Designing a nanobody against an HPt domain-containing protein

The target is an HPt domain-containing protein from Bacillota, possibly just one domain of it: MQTFKEIFEAYGADYETTMERFMGSEETYREFLDMLFDDDNLANLGEAIESGNLDMAFEAAHTLKGVAGNMGLKRLYEAVCDMVDPLRRREQRNDYDVLYESVKTEFHEVDKLRQSLKKGERI

The starting nanobody, numbered sequentially along its chain rather than by an antibody scheme, is: QVQLVESGGGLVQAGGSLRLSCAASGFTIRFGIVYWYRQAPGKEREWVAAITNRRDRTEYADSVKGRFTISRDNAKNTVYLQMNSLKPEDTAVYYCYVLTLQSYWGQGTQVTVSA

Backbone model:
């Protein structure tokens, strides 16, 4: 049976730095992670990309970047940064939907982490 | 539309008390962790106190422990910092910071403690 710390670090995240932000409360962290999957952050980004609205896309991506950073979700954070950087400049690109697919992939990996942390078992 | 606003700062003599408020609008603090930080002139921002969303667990920096009390009123969407036995070293701009899924900072309120 793996500990929360072991599962979290196997994902590639820094347990100590992240848990300091959550006052050492693994229970609070799990609740925030559940809220992430009840929230529309990812869908809002998808809609903005689909509509071609780069201002909305930047705002949505920047929000998701902040959430991923606060939660110590390194891989998701990096995938979102790949979108945030060109969106900050409002670059016209044909590959935003490809970048968004990478974000969705990492979001799915976070869901696997979330389920493992609930059960205390390996993915 | 999203705001986090501190109030209750001011000038007070050493040994006195102040109560700071941090009111949120455009989002709820109910599930958030709330922190107070302070920044004195020429110094880095430092953590002062924190309160979690669960059973209102609190923690304090050693420099304020026993003198400061953090509390929250979720119905009023507001957090408080009661500061007693104030010292000149407590002089700073005090900021509240709320961690939900996102992060929110207040604009700060000045506390000045004269000798």

Every structure and binding change described here is a computed prediction, not an experimental observation.

Q: Rate T52N, R54Y and L99I together: do they help, hurt or make no difference?

A: They hurt predicted binding badly, and the starting design stays. There, Thr52 in CDR2 rests on the target's Met23, Arg54 forms salt bridges with target Glu27 and Glu31, and Leu99 in CDR3 nestles against target Arg21, Phe22, Phe32 and Asn70. Tyrosine gives up the positive charge and isoleucine branches closer to the backbone, but the variant has no reliable bound structure to show what matters.

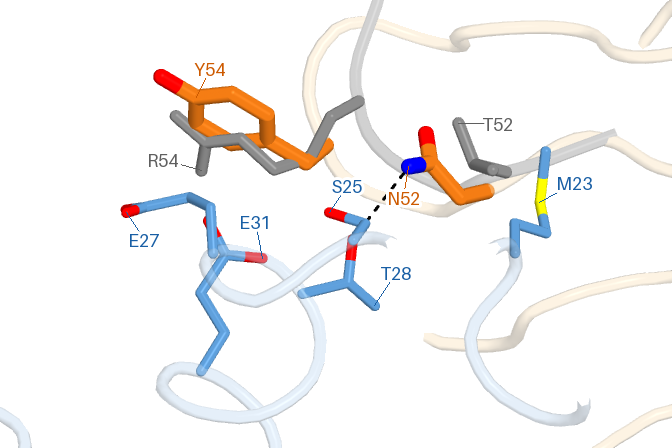
R54Y and T52N near target Met23, Glu27, Thr28 and Glu31, with old side chains gray, new ones orange and target residues blue. The close-ups each come from a single predicted structure, whose polar contacts are dashed; some don't hold up in repeat predictions, and the text doesn't count them.

Q: Would I33Y with L99F hurt the binder's grip on the target?

A: Yes, the predicted grip is far weaker, so neither is kept. Ile33 in CDR1 lies against the target's Phe22, Met23 and Thr28, and shares Phe22 with the binder's Leu99. Aromatic rings may crowd this patch, though no trustworthy placement emerges to confirm it.

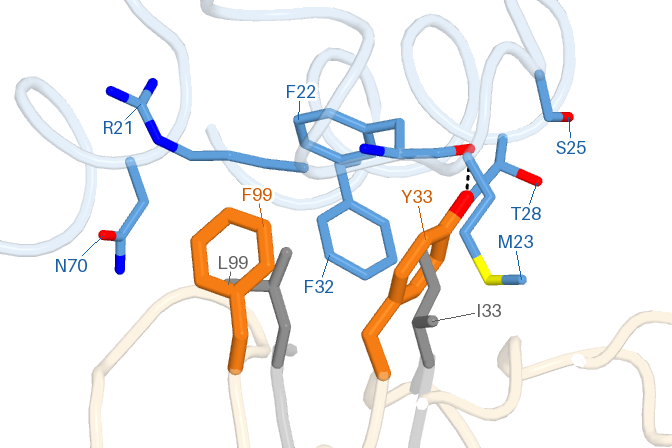
I33Y and L99F near target Phe22, Met23, Thr28 and Phe32.

Q: Would A50T with T100W disrupt binding?

A: Yes, severely in the prediction, and both are dropped. The binder's Ala50 in CDR2 touches target Met23, while its Thr100 in CDR3 only grazes target Phe32. Both replacements need more room, but with the binding position uncertain, neither can be singled out.

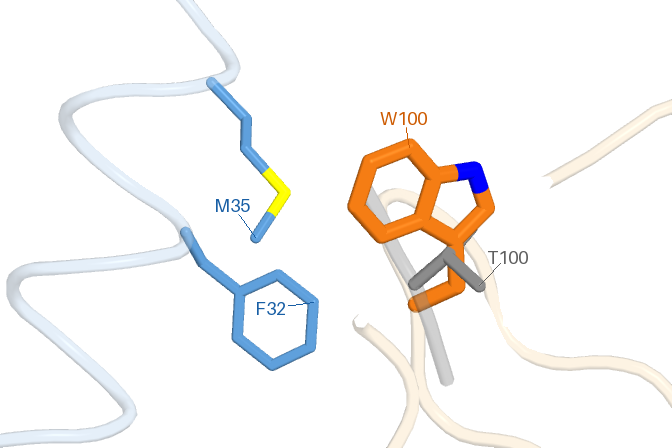
T100W beside target Phe32 and Met35.

Q: How do R54K and R55H rate: helpful, harmful or neutral?

A: Helpful: predicted binding improves, and this becomes the best design so far. The binder's Lys54 keeps the salt bridge to target Glu31 but lets go of Glu27. Its His55 now hydrogen bonds to that glutamate, whereas Arg55 had no steady partner. Sharing the acidic patch between neighbours may outweigh a contact lost elsewhere, between binder Leu101 and target Asp39.

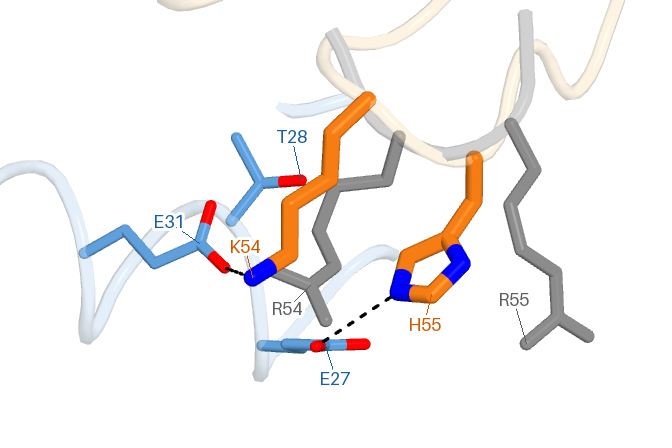
R54K and R55H near target Glu27, Thr28 and Glu31.

Q: Would G32T with L101I loosen the binder's hold?

A: Yes, the modelled hold is much looser, and both are discarded. Gly32 in CDR1 brushes the target's Phe32. Leu101 in CDR3 sits among target Phe32, Met35, Leu36 and Val67, with its backbone hydrogen bonded to target Asn70. The variant cannot be placed with confidence; the loop may need glycine's flexibility, or the greasy pocket may need leucine's shape.

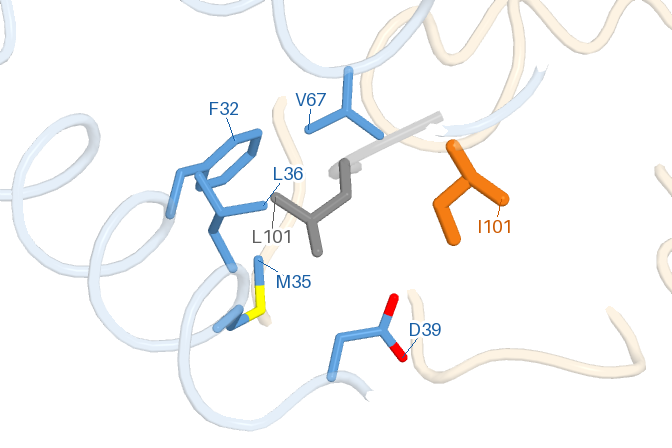
L101I laid onto the earlier design's pose, near target Phe32, Met35, Leu36 and Val67.

Q: Would I33W with T52W interfere with binding?

A: Yes, predicted binding falls sharply, so the best design so far stands. The binder's Ile33 and Thr52 both lean on target Met23. Tryptophans may simply be too large to share that space, although there is no dependable complex to inspect.

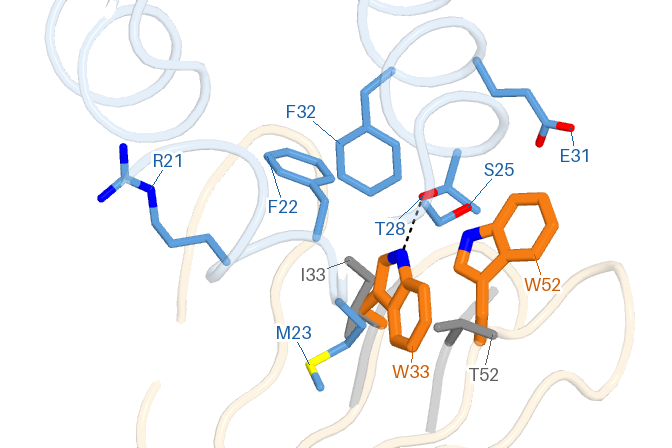
I33W and T52W around target Phe22, Met23 and Thr28.

Q: Rate A50T, H55Q and L101N: a gain, a loss or neither?

A: A large predicted loss, with nothing carried forward. The edits alter the binder's Ala50 against target Met23, its His55 bonded to target Glu27, and its Leu101 in the hydrophobic pocket. Burying a polar asparagine there is plausibly costly, but the variant's position is too uncertain to assign blame.

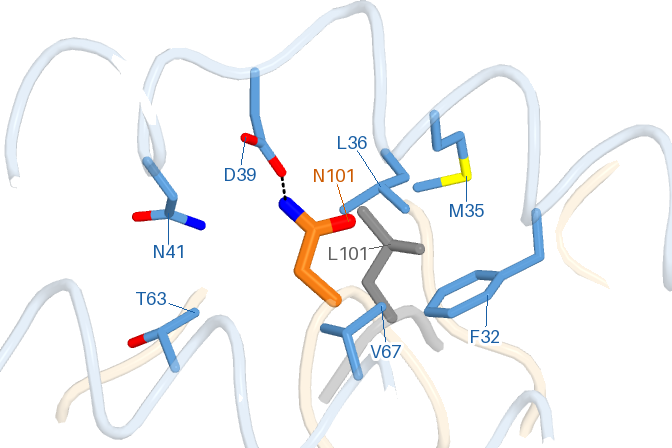
L101N near target Phe32, Met35, Leu36 and Val67.

Q: Would E59P with L99D weaken the grip?

A: Yes, greatly, according to the model, and both are left behind. The binder's Glu59, at the end of CDR2, lies against target Met23, and proline could distort its strand. Aspartate at binder position 99 would bring a charge up to target Phe22 and Phe32. Both reasons are conjecture, as no convincing complex is found.

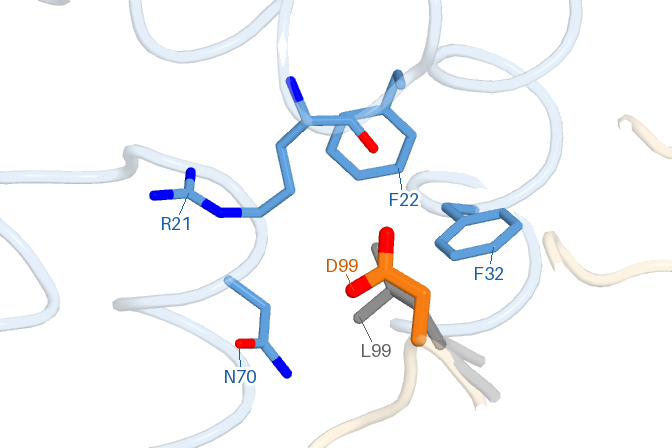
L99D laid onto the earlier design's pose, near target Arg21, Phe22, Phe32 and Asn70.

Q: Would F31I with A50V disturb binding?

A: Yes, computed binding is far poorer, and the pair is rejected. Phe31 in CDR1 skims target Phe32 and Met35, while Ile31 skims only Met35. The binder's Val50 still meets target Met23, but its Ile33 loses that methionine and its Lys54 no longer packs against target Glu31. The larger valine may nudge the surfaces apart.

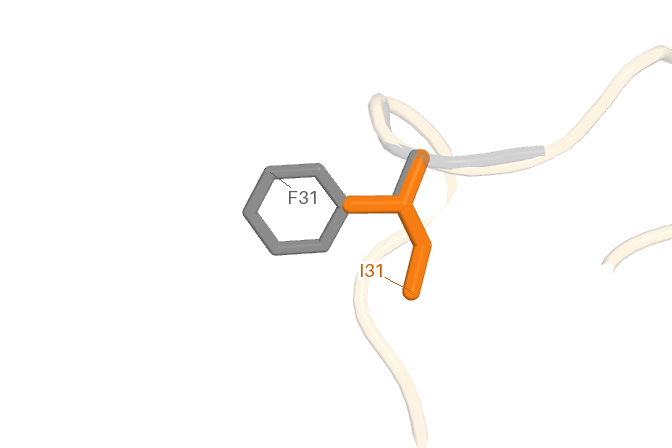
F31I, with the old binder laid onto the new pose and no target residue close enough to draw.

Q: Do F31N, T52N and R57S together help, hurt or change nothing?

A: They help predicted binding, making this the best design so far. The binder's Asn31 settles against target Met35, and its Asn52 keeps touching target Met23 while adding a hydrogen bond to Thr28. Ser57 in CDR2 gives up arginine's packing and hydrogen bond to the Met23 backbone, and binder His55 switches from target Glu27 to Glu31. The new contacts may repay these losses, though no edit can claim the credit alone. T52N also appeared in the first variant, so it is evidently tolerated in different company.

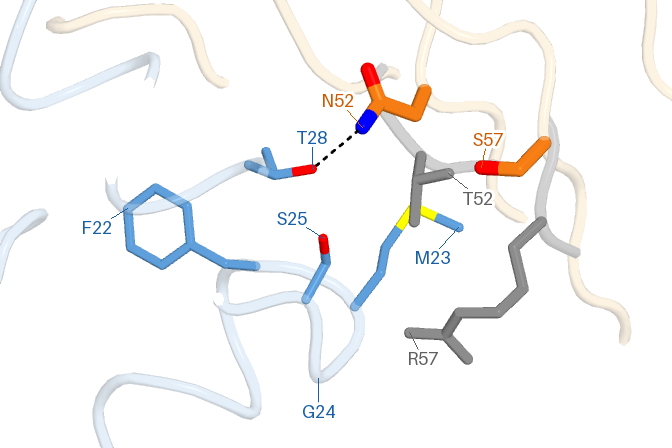
T52N and R57S near target Met23, Ser25 and Thr28.

Q: Would H55Y, T58I and S103R hurt the binder's hold?

A: Yes, they are expected to weaken it, and none is adopted. The binder's Tyr55 keeps the bond to target Glu31 and packs against it and Glu27, while position 58 in CDR2 still only grazes target Met23. Arg103 in CDR3 retains serine's hydrogen bond to target Asn70 and adds packing. Yet binder Asn31, Leu99 and Gln102 lose contact with target Met35, Phe32 and Thr63, respectively. Extra bulk at the edges may unseat the centre.

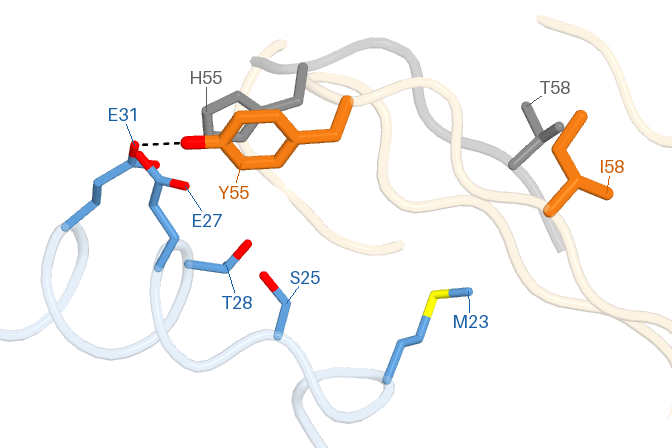
H55Y and T58I near target Met23, Glu27 and Glu31.

Q: Would Y35F, A50I and S103I disrupt binding?

A: Yes, drastically in the model, so all are dropped. The binder's Tyr35, at the end of CDR1, hydrogen bonds to the backbone of target Arg21, and phenylalanine lacks the hydroxyl to do so. Isoleucine also enlarges binder position 50 beside target Met23 and removes the polar group facing target Asn70. Without a credible complex, these effects cannot be separated.

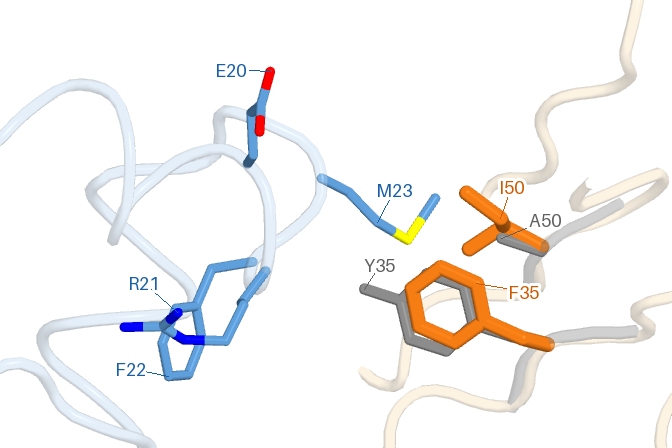
Y35F and A50I laid onto the earlier design's pose, near target Arg21, Phe22 and Met23.

Q: Rate L101F with S103N: better, worse or level?

A: Far worse in predicted binding, and neither is kept. The binder's Phe101 holds target Met35, Leu36 and Val67 and reaches Asp39, but loses Phe32 and the backbone bond to Asn70. Its Asn103 both bonds to and packs on Asn70. Farther off, binder Asn31 leaves target Met35, and binder Ile33 and Asn52 leave target Thr28, suggesting that the whole nanobody shifts, perhaps to fit the ring.

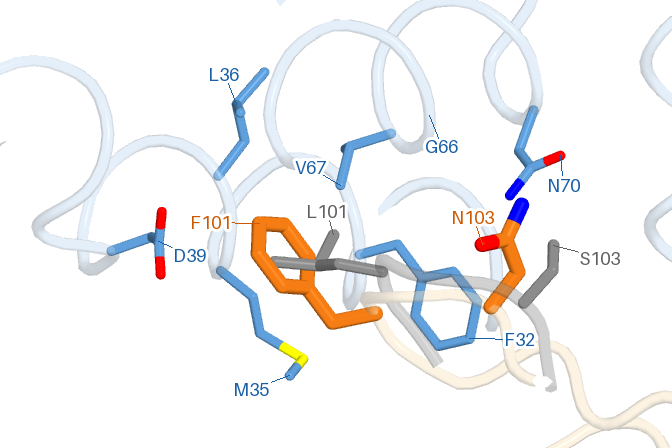
L101F and S103N near target Met35, Leu36, Asp39, Val67 and Asn70.

Q: Would H55R with T100L weaken the grip?

A: No, predicted binding holds about steady, and the best design so far remains. The binder's Arg55 finds no lasting partner in place of histidine's bond to target Glu31. Its Leu100 lightly touches target Met35 and Asn70 as well as Phe32, while its Leu99 slips off Phe32. Small gains and losses may cancel.

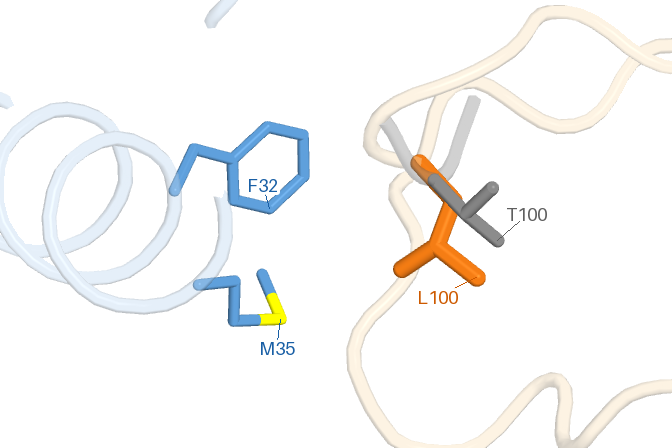
T100L beside target Phe32 and Met35.

Q: Would N31T with S103V upset binding?

A: Yes, the prediction is much worse, and both are set aside. The binder's Thr31 abandons target Met35 and merely brushes Phe32. Its Val103 cannot make serine's side-chain hydrogen bond and hardly reaches target Asn70. Both ends of the interface seem to loosen, though these local changes may not explain so large a drop.

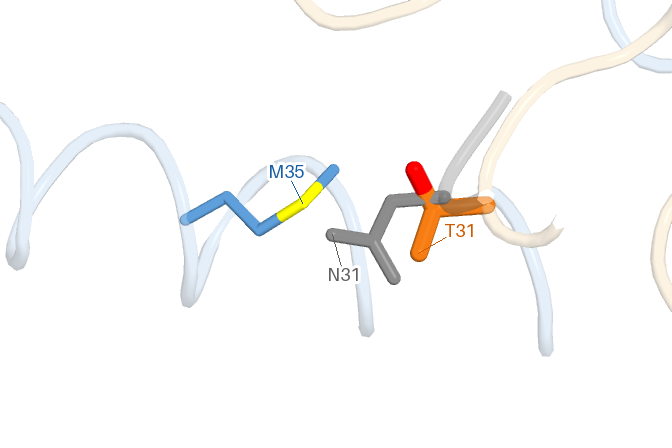
N31T beside target Met35.

Q: Do G32V and H55N help, hurt or leave things level?

A: They hurt computed binding heavily and are not retained. Valine adds bulk where the binder's Gly32 skims target Phe32, and asparagine may not reach target Glu31 as His55 does. No reliable structure emerges, but since G32T was also part of a large drop, suspicion falls on replacing the glycine.

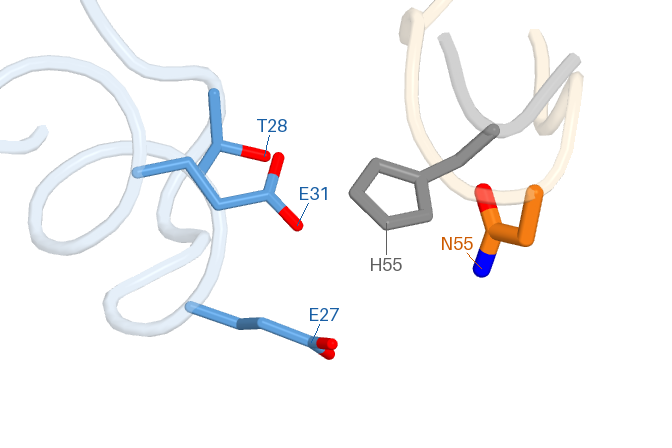
H55N near target Glu27, Thr28 and Glu31.

Q: Would D56G with S103D hurt the binder's grip?

A: No, they improve the predicted grip, giving a new best design so far. Position 56 in CDR2 has no steady target contact before or after, and the binder's Asp103 only brushes target Asn70, losing serine's hydrogen bond. These contacts do not explain the gain. Glycine may relax the loop or remove repulsion from the target's glutamates, but neither edit is tested alone.

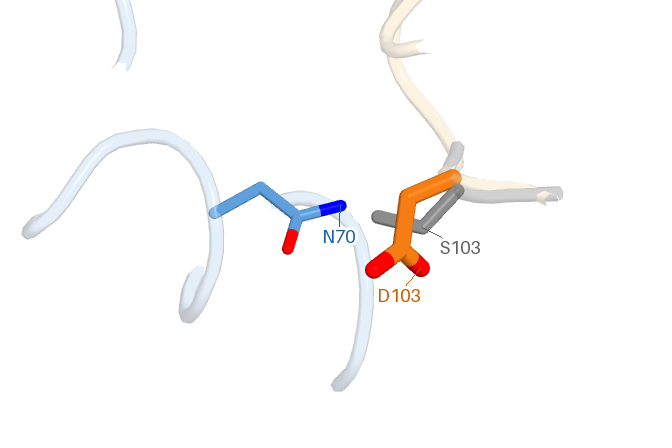
S103D beside target Asn70.

Q: Would H55K with T58I disrupt binding?

A: Yes, binding is predicted to weaken, and both are dropped. The binder's Lys55 replaces histidine's hydrogen bond and packing at target Glu31 with salt bridges to Glu27 and Glu31, but its neighbour Lys54 loses Glu31. The lysines may compete. Binder Ile58, like threonine, only skims target Met23, yet both variants carrying it fare worse, so it may share the blame.

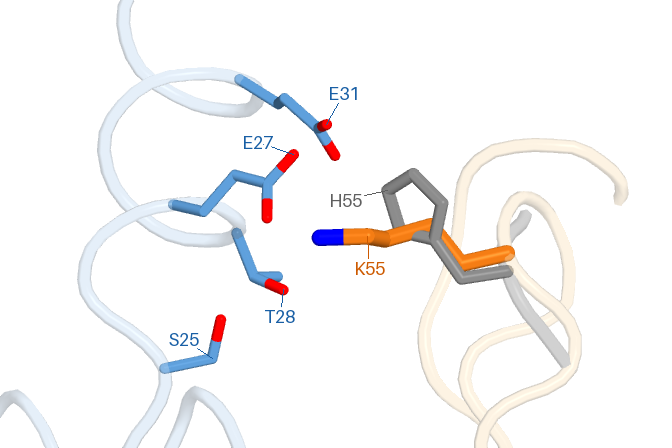
H55K near target Glu27, Thr28 and Glu31.

The best design overall carries F31N, T52N, R54K, R55H, D56G, R57S and S103D. It has a confidently modelled interface and is predicted to bind far better than the start: QVQLVESGGGLVQAGGSLRLSCAASGFTIRNGIVYWYRQAPGKEREWVAAINNKHGSTEYADSVKGRFTISRDNAKNTVYLQMNSLKPEDTAVYYCYVLTLQDYWGQGTQVTVSA

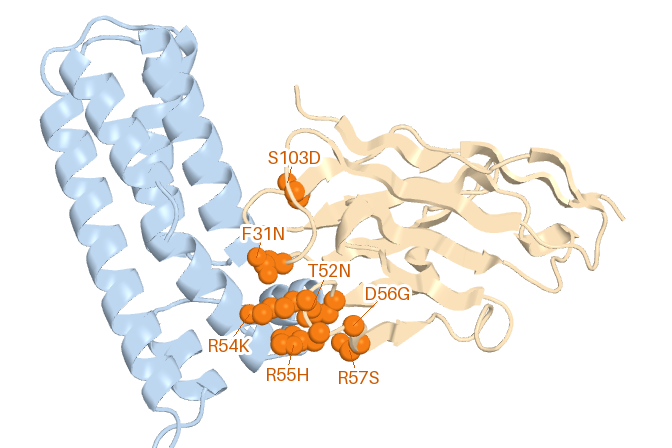
The whole final complex, with the target pale blue, the binder pale orange and side chains that differ from the start as orange spheres.

On this largely helical site, the predictions favor a core of modestly sized hydrophobic side chains: binder Ile33 against target Phe22, Met23, Thr28 and Phe32, Leu99 against both phenylalanines, and Leu101 against Met35, Leu36 and Val67, its backbone bonded to Asn70. They favor keeping binder Gly32 and Ala50 small, the latter alongside Glu59 at the target's Met23 loop.

Around that core, they favor polar residues: binder Tyr35 bonded to the target's Arg21 backbone, Asn52 bonded to Thr28, Lys54 and His55 sharing Glu31, Asn31 against Met35 and Gln102 against Thr63. The side-chain bonds from binder positions 57 and 103 appear dispensable. The things to avoid, judging from edits that always came in groups, are aromatic, polar or differently branched replacements in the core, added bulk at binder positions 32 and 50, and new edge contacts that cost existing ones.